# Editing a nanobody against an HPt domain-containing protein

The target was an HPt domain-containing protein from Gemmatimonadota.

Target sequence: MAPKLTSAQHAQLAFLGTLPAKFERIHRQIEEIASMRADDTQVRNLCRLLDESRNQAGTLNLGPLADTFGRMSMMARRGGGLQMKVRGLREGLASLRTNFEGAHRAASTPAAHPDGEEKPKPA

Starting nanobody, numbered sequentially rather than by an antibody scheme: QVQLQESGGGLVQAGGSLRLSCTTSGFTSGILGVSWFRQAPGEEREFVGAIYLAFGTTDYADSVKGRFTISRDNAKNTFYLQMNSLKTEDTAVYYCAAIVTLPGSNKAIRLYWGQGTQVTVSS

Computed backbone of the complex, before any changes:
């Protein structure tokens, strides 16, 4: 019996699939901030998206993604220098893309321990 | 909440074909993917295949690749497992599982399981 992906890995893969579109949305929001077109509500919406994504990644044991989402959320909330904030957010997004590639590779690698002890549950 | 019901199991001769259905109901707009698992008596539960909706891709265990196909009927919230060239080794209870982003402030990701449907392949 060959090694297989676990149910936890399938949940990770299902979530990871949503991230490319989310990264594009985050990119657009960062660039609106950079061009001074974002109001306070738009900044709060970015923070909410980052916090949601941090929580989802955390519950799925996607540590590097969760950490980067969290750091970016704190950075987006900061007052102070716009250029520093934008630079930090852009770097964070690049880190998110790198974190995504690593997480996708790991989640796609069959685990040594199959789901054999988990019993099916009613929906 | 998502509810899952498998159907289409039964007795079939080796070399035959069978199509399983996984009908989803309730809150279905948050479904990120559906996977199929199987379990024979005395064996560990085994991954069969998955469809990841955001990636738009499918994946299969090596033991079923080329023989089994997962598809979706978008109009009816139904996922199918088409099983061709069945072998006695395919005898098992087959379960579908859905990975769902729940509504609410934290957007929790949760796995829901169906009750299972028996597939018996006789030689």
């Amino acid at each position: 019996m060959a090694p297989k992906l676990t149910s936890a890995q399938h949940a990770q893969l299902a979530f990871l699939g949503t991230l490319p579109a989310k990264f594009e949305r985050i990119h657009r929001q960062i660039e609106e901030i950079a061009s001074m077109r974002a109001d306070d509500t738009q900044v709060r919406n970015l923070c909410r998206l980052l916090d949601e994504s941090r929580n989802q990644a955390g519950t799925l044991n996607l540590g590097p993604l969760a950490d980067t989402f969290g750091r970016m959320s704190m950075m987006a909330r900061r007052g102070g220098g716009l250029q520093m904030k934008v630079r930090g957010l852009r770097e964070g997004l690049a880190s998110l893309r790198t974190n995504f590639e690593g997480a996708h590779r790991a989640a796609s690698t069959p685990a040594a321990h199959p789901d054999g002890e988990e019993k099916p549950k009613p929906a | 909440q998502v509810q899952l019901q498998e159907s289409g199991g039964g007795l079939v001769q080796a070399g035959g074909s069978l199509r399983l259905s996984c009908t989803t109901s309730g809150f279905t707009s948050g479904i990120l993917g559906v996977s199929w698992f199987r379990q024979a008596p005395g064996e560990e539960r085994e991954f069969v295949g998955a469809i990841y909706l955001a990636f738009g891709t499918t994946d299969y265990a090596d033991s079923v690749k080329g023989r089994f196909t997962i598809s979706r009927d978008n109009a009816k919230n139904t996922f199918y497992l088409q099983m061709n060239s069945l072998k006695t080794e395919d005898t098992a209870v087959y379960y579908c599982a859905a990975i769902v982003t729940l509504p609410g402030s934290n957007k929790a990701i949760r796995l829901y399981w169906g009750q299972g449907t028996q597939v018996t392949v006789s030689s």

All the structures here were computed rather than measured, so take every effect on binding as a prediction.

## CDR3 against the target's helices

We begin with I99→V, in the binder's CDR3, where isoleucine rested against the target's helical residues H10, A11 and A14. The variant ranked far better and became the parent sequence, the base for further edits. Valine kept the same partners, while binder L32 gained a contact with target T18, and binder F37 with target T6. Trimming one carbon may have let the surrounding surfaces settle closer together.

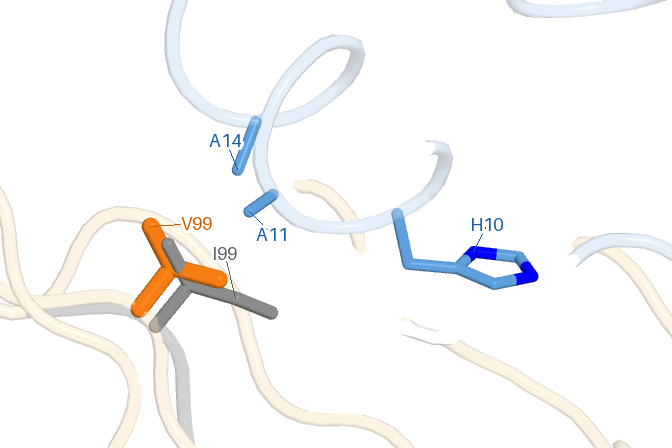
I99→V, with the old side chain in gray, the new one in orange, and target H10, A11 and A14 in blue. The close-ups each come from a single predicted structure, whose polar contacts are dashed; the text counts only contacts that most of the models share.

The second trial, K107→L, replaced a CDR3 lysine that lay against target E52 and hydrogen-bonded through its backbone to target Q56. It ranked far worse than the parent sequence. Leucine preserved both interactions, so the contacts alone did not explain the drop. Perhaps a positive charge suited the acidic E52 better than a hydrocarbon did.

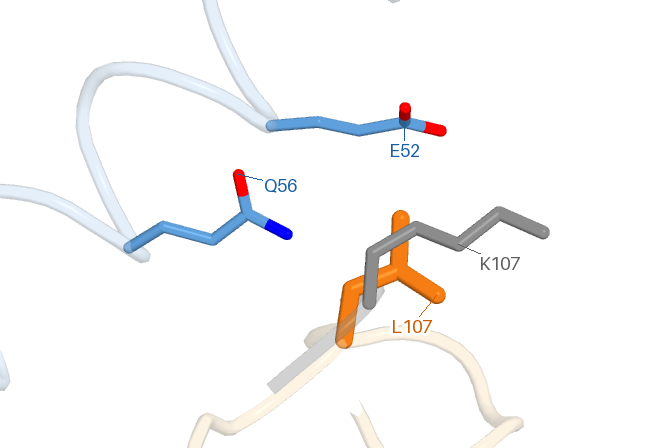
K107→L beside target E52 and Q56.

Nearby in the loop, S105→K changed a serine that only grazed target E52. The ranking stayed about level, and the edit was not kept. Lysine likewise just brushed E52, and binder E46 lost its salt bridge to target K4. Apparently, placing opposite charges in the same neighborhood was not enough to make a useful pair.

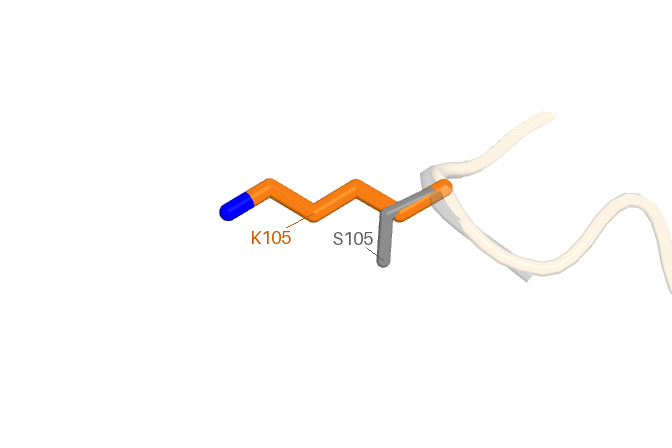
S105→K, with no target residue near enough to be drawn.

## CDR2 along the helix face

Over in CDR2, Y52→D replaced a tyrosine that lay across target H10, L13 and A14. This design ranked far worse, and no reliable bound arrangement emerged for it. A short, charged aspartate was probably a poor substitute for a broad ring on this largely nonpolar surface.

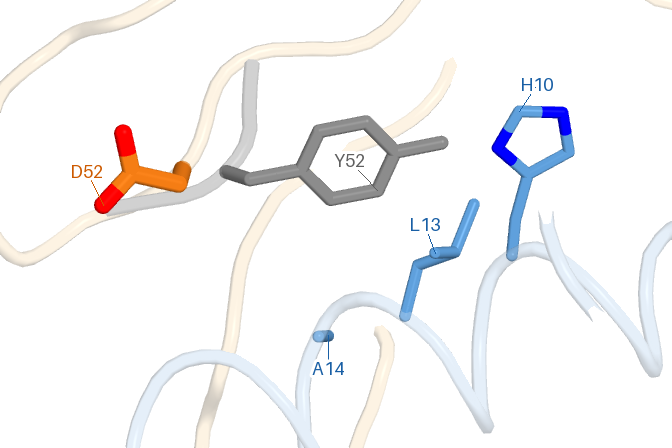
Y52→D laid onto the parent sequence's pose, with target H10, L13 and A14.

Next came F55→L, at a CDR2 phenylalanine that reached target L16, G17, F100 and H104. The result ranked about the same, and the parent sequence stayed as it was. Leucine touched only G17. Binder L32 lost target T18 and binder A54 lost G17, while binder L111 picked up target S7. That gain may have offered some compensation, but the contacts did not readily explain why so much lost packing was tolerated.

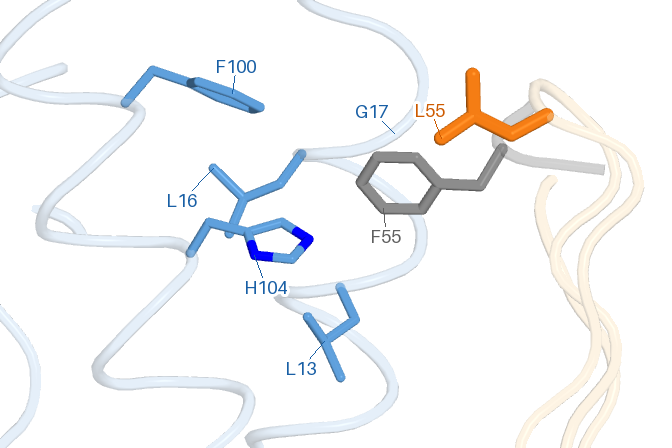
F55→L among target L13, L16, G17, F100 and H104.

F55→G removed that side chain altogether, taking the ring away from target L16, G17, F100 and H104. It ranked worse. Glycine made no lasting contact with the target, and binder L32 again let go of target T18. The likely cost was leaving a hydrophobic patch uncovered.

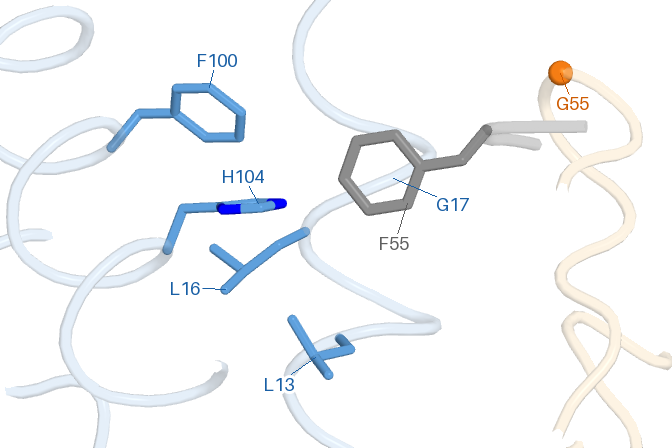
F55→G among target L13, L16, G17, F100 and H104.

One position earlier, A54→G took the methyl group from an alanine that sat against target G17 and T18. This variant ranked better, so the parent sequence now carried I99→V/A54→G. Glycine merely skimmed G17, which meant that added contact at this position could not explain the gain. Losing the methyl may have eased crowding against the helix, or allowed a backbone shape that seated the neighboring binder F55 more comfortably.

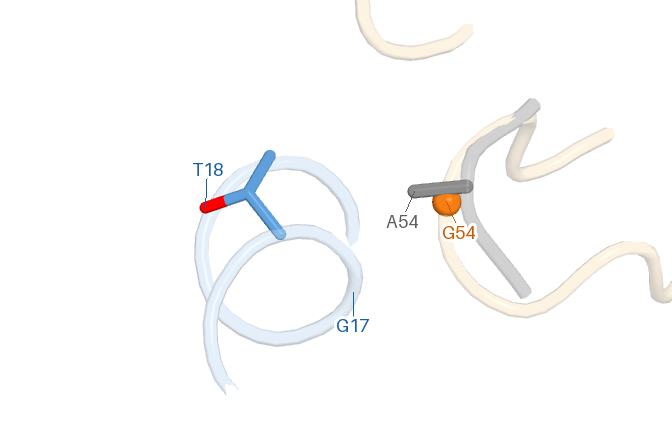
A54→G beside target G17 and T18.

## Side chains across CDR3 and CDR2

Back in CDR3, K107→T put a short polar residue in place of the lysine that met target E52 and made a backbone hydrogen bond to target Q56. Against the new parent sequence, it ranked worse. Threonine still touched E52, but the hydrogen bond was gone. Since leucine had kept that bond and still fared badly, the shared problem was more plausibly the loss of lysine's charge or reach.

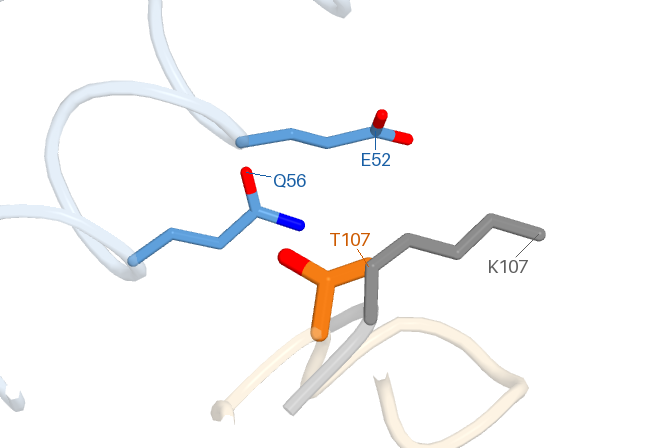
K107→T beside target E52 and Q56.

In CDR2, F55→K replaced a ring that by now touched target L13 as well as L16, G17, F100 and H104. The design ranked far worse and could not be placed on the target with confidence. Burying a charge means stripping away its water, and this patch probably offered little in return.

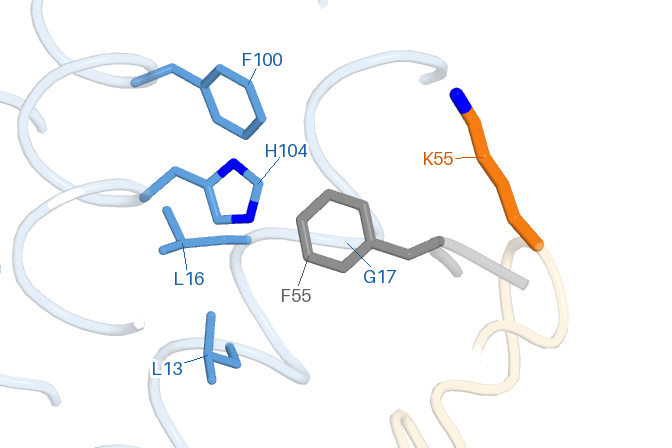
F55→K laid onto the parent sequence's pose, with target L13, L16, G17, F100 and H104.

The following trial, L111→I, moved the branch point of a CDR3 side chain that leaned on target S7. It ranked worse. Isoleucine kept S7 and added target A11, but framework contacts fell away: binder F37, E46 and F47 lost their packing against target T6, K4 and L5, respectively. Branching closer to the backbone may have nudged the framework off that target loop, outweighing the local gain.

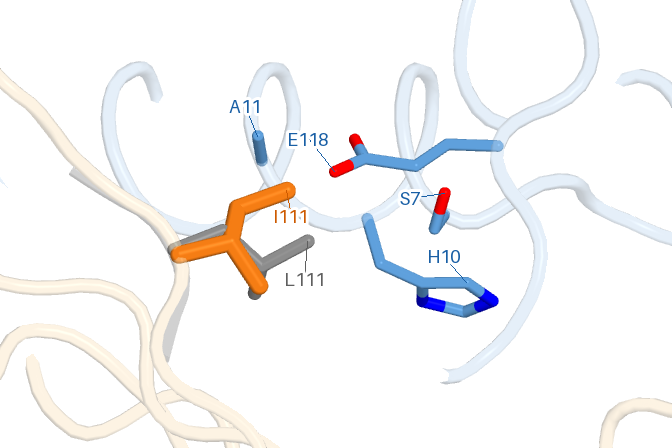
L111→I with target S7, H10, A11 and E118.

F55→L then came up again, now with glycine at binder position 54 and the old ring touching target L13, L16, G17, F100 and H104. This time it ranked far worse. Leucine again reached only G17, and a new hydrogen bond from binder Y52 to target H10 did not make up the difference. Notice that only A54→G separated the two parent sequences. With the alanine's packing gone, the loop may have depended more heavily on the ring.

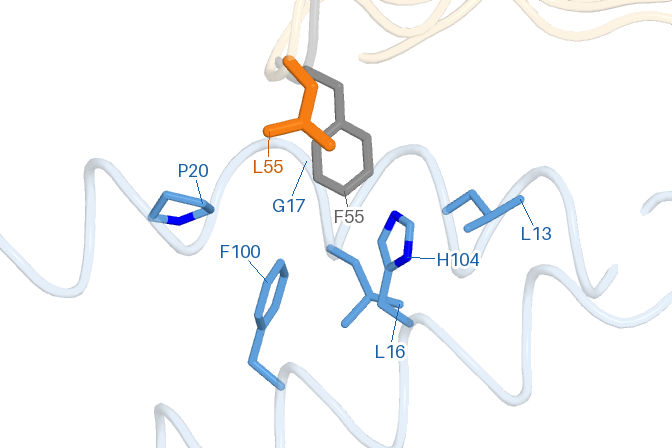
F55→L with target L13, L16, G17, P20, F100 and H104.

## The CDR2 and CDR1 surface

With D59→F, a CDR2 aspartate that scarcely reached target L5 became a large aromatic residue. The variant ranked far worse. Its position on the target was uncertain, leaving no trustworthy contacts to explain why. The ring may have been too bulky, or the aspartate may have helped hold the nanobody's local shape.

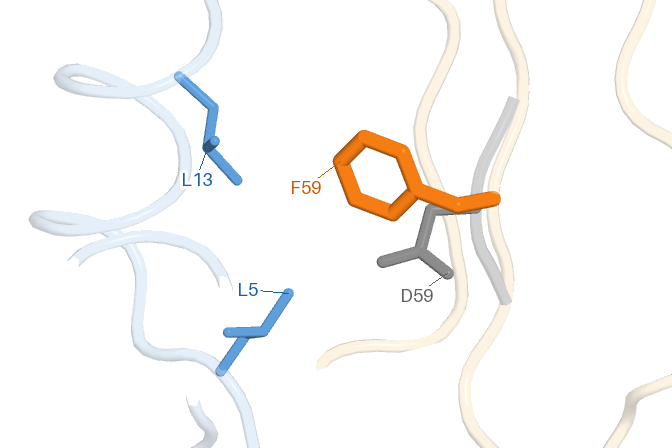
D59→F laid onto the parent sequence's pose, with target L5 and L13.

Y52→E returned to the binder tyrosine covering target H10, L13 and A14. It ranked far worse than the parent sequence. The nanobody adopted a different pose, with the glutamate against target T18 and A21. That shift suggested that an acidic side chain, even one longer than aspartate, could not hold the tyrosine's place.

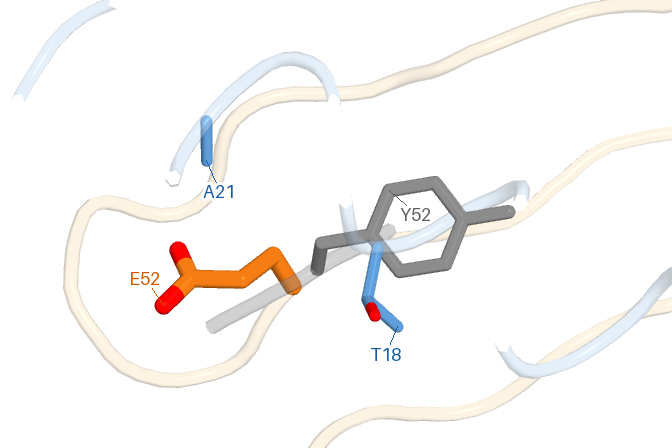
Y52→E with target T18 and A21, the old binder laid onto the new pose.

Y52→D was then repeated with A54→G present, once more exchanging the ring that met target H10, L13 and A14. Again it ranked far worse, with no dependable placement on the target. Both acids had now done poorly here, although these trials could not separate the cost of adding a charge from that of removing the ring.

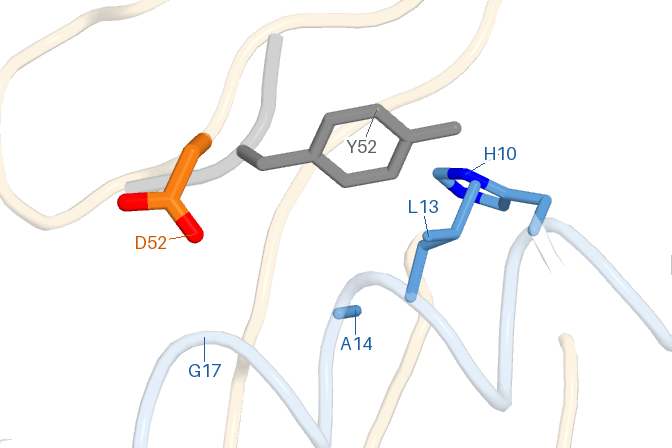
Y52→D laid onto the parent sequence's pose, with target H10, L13, A14 and G17.

F55→D brought aspartate to the position facing target L13, L16, G17, F100 and H104. This design ranked far worse, and its modeled complex was too uncertain to interpret. Lysine had behaved the same way, which suggested that the patch favored a broad nonpolar surface over a charge of either sign.

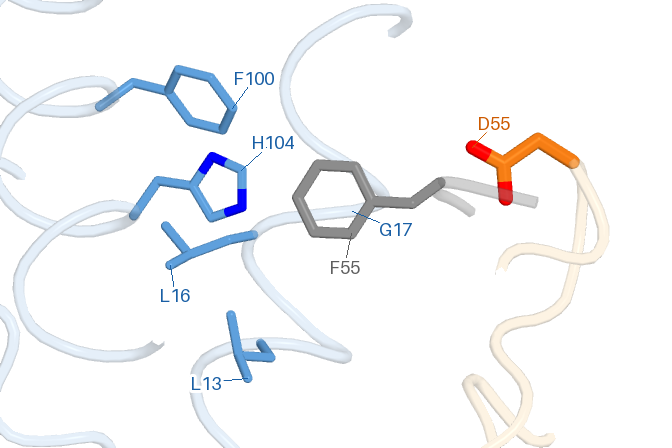
F55→D laid onto the parent sequence's pose, with target L13, L16, G17, F100 and H104.

In CDR1, G33→I added a branched side chain where glycine had lightly touched target H10 and A14. The result ranked far worse. No convincing bound pose was found, possibly because isoleucine had no room so close to the helix, or because the loop needed glycine's backbone freedom.

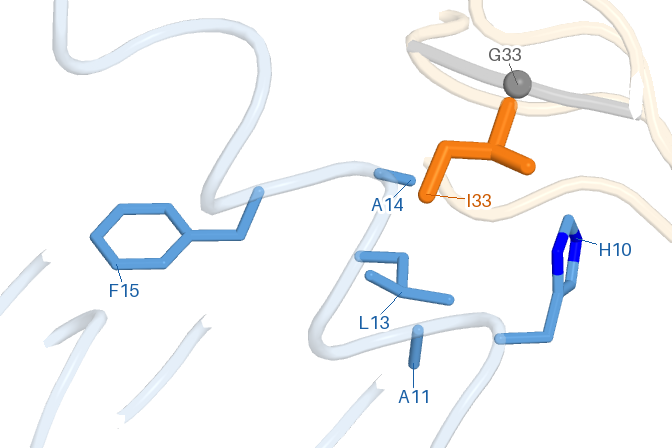
G33→I laid onto the parent sequence's pose, with target H10, A11, L13, A14 and F15.

## The whole interface

The best design overall carried I99→V/A54→G. It ranked far better than the starting nanobody, and its interface was predicted with confidence.

Its sequence was: QVQLQESGGGLVQAGGSLRLSCTTSGFTSGILGVSWFRQAPGEEREFVGAIYLGFGTTDYADSVKGRFTISRDNAKNTFYLQMNSLKTEDTAVYYCAAVVTLPGSNKAIRLYWGQGTQVTVSS

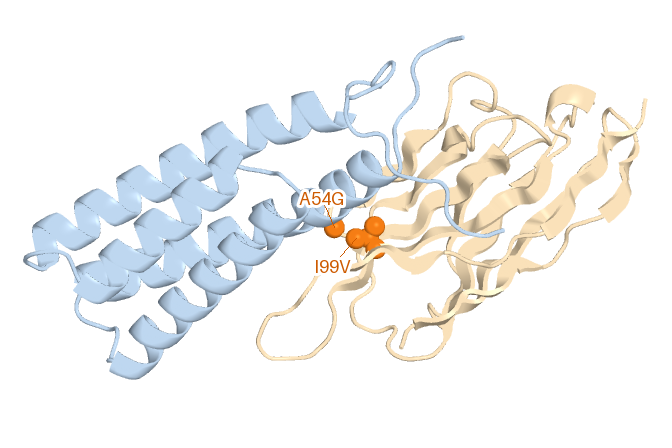
The whole final complex, with the target in pale blue, the binder in pale orange and the I99→V/A54→G positions as orange spheres.

So what did this target want from a binder? The predictions favored aromatic rings in CDR2, with binder Y52 across target H10, L13 and A14, and binder F55 over the patch around target L16, F100 and H104. Close to the helix they favored smaller residues: valine at binder position 99, and glycine at 54 and 33. Lysine was preferred at 107, beside target E52, and leucine at 111, beside target S7.

Other contacts were never tested by an edit. These included binder L32 on target A14 and T18, binder I109 on target F15, Q56 and L60, the hydrogen bond from binder S35 to target H10, and the salt bridge from binder E46 to target K4.

The predictions went against acids at binder position 52, charges or glycine at 55, and the bulky replacements tried at 33 and 59. Leucine at 55 was tolerated only while alanine remained at 54. Overall, predicted binding improved when side chains against the helix were trimmed slightly and the aromatic rings stayed in place.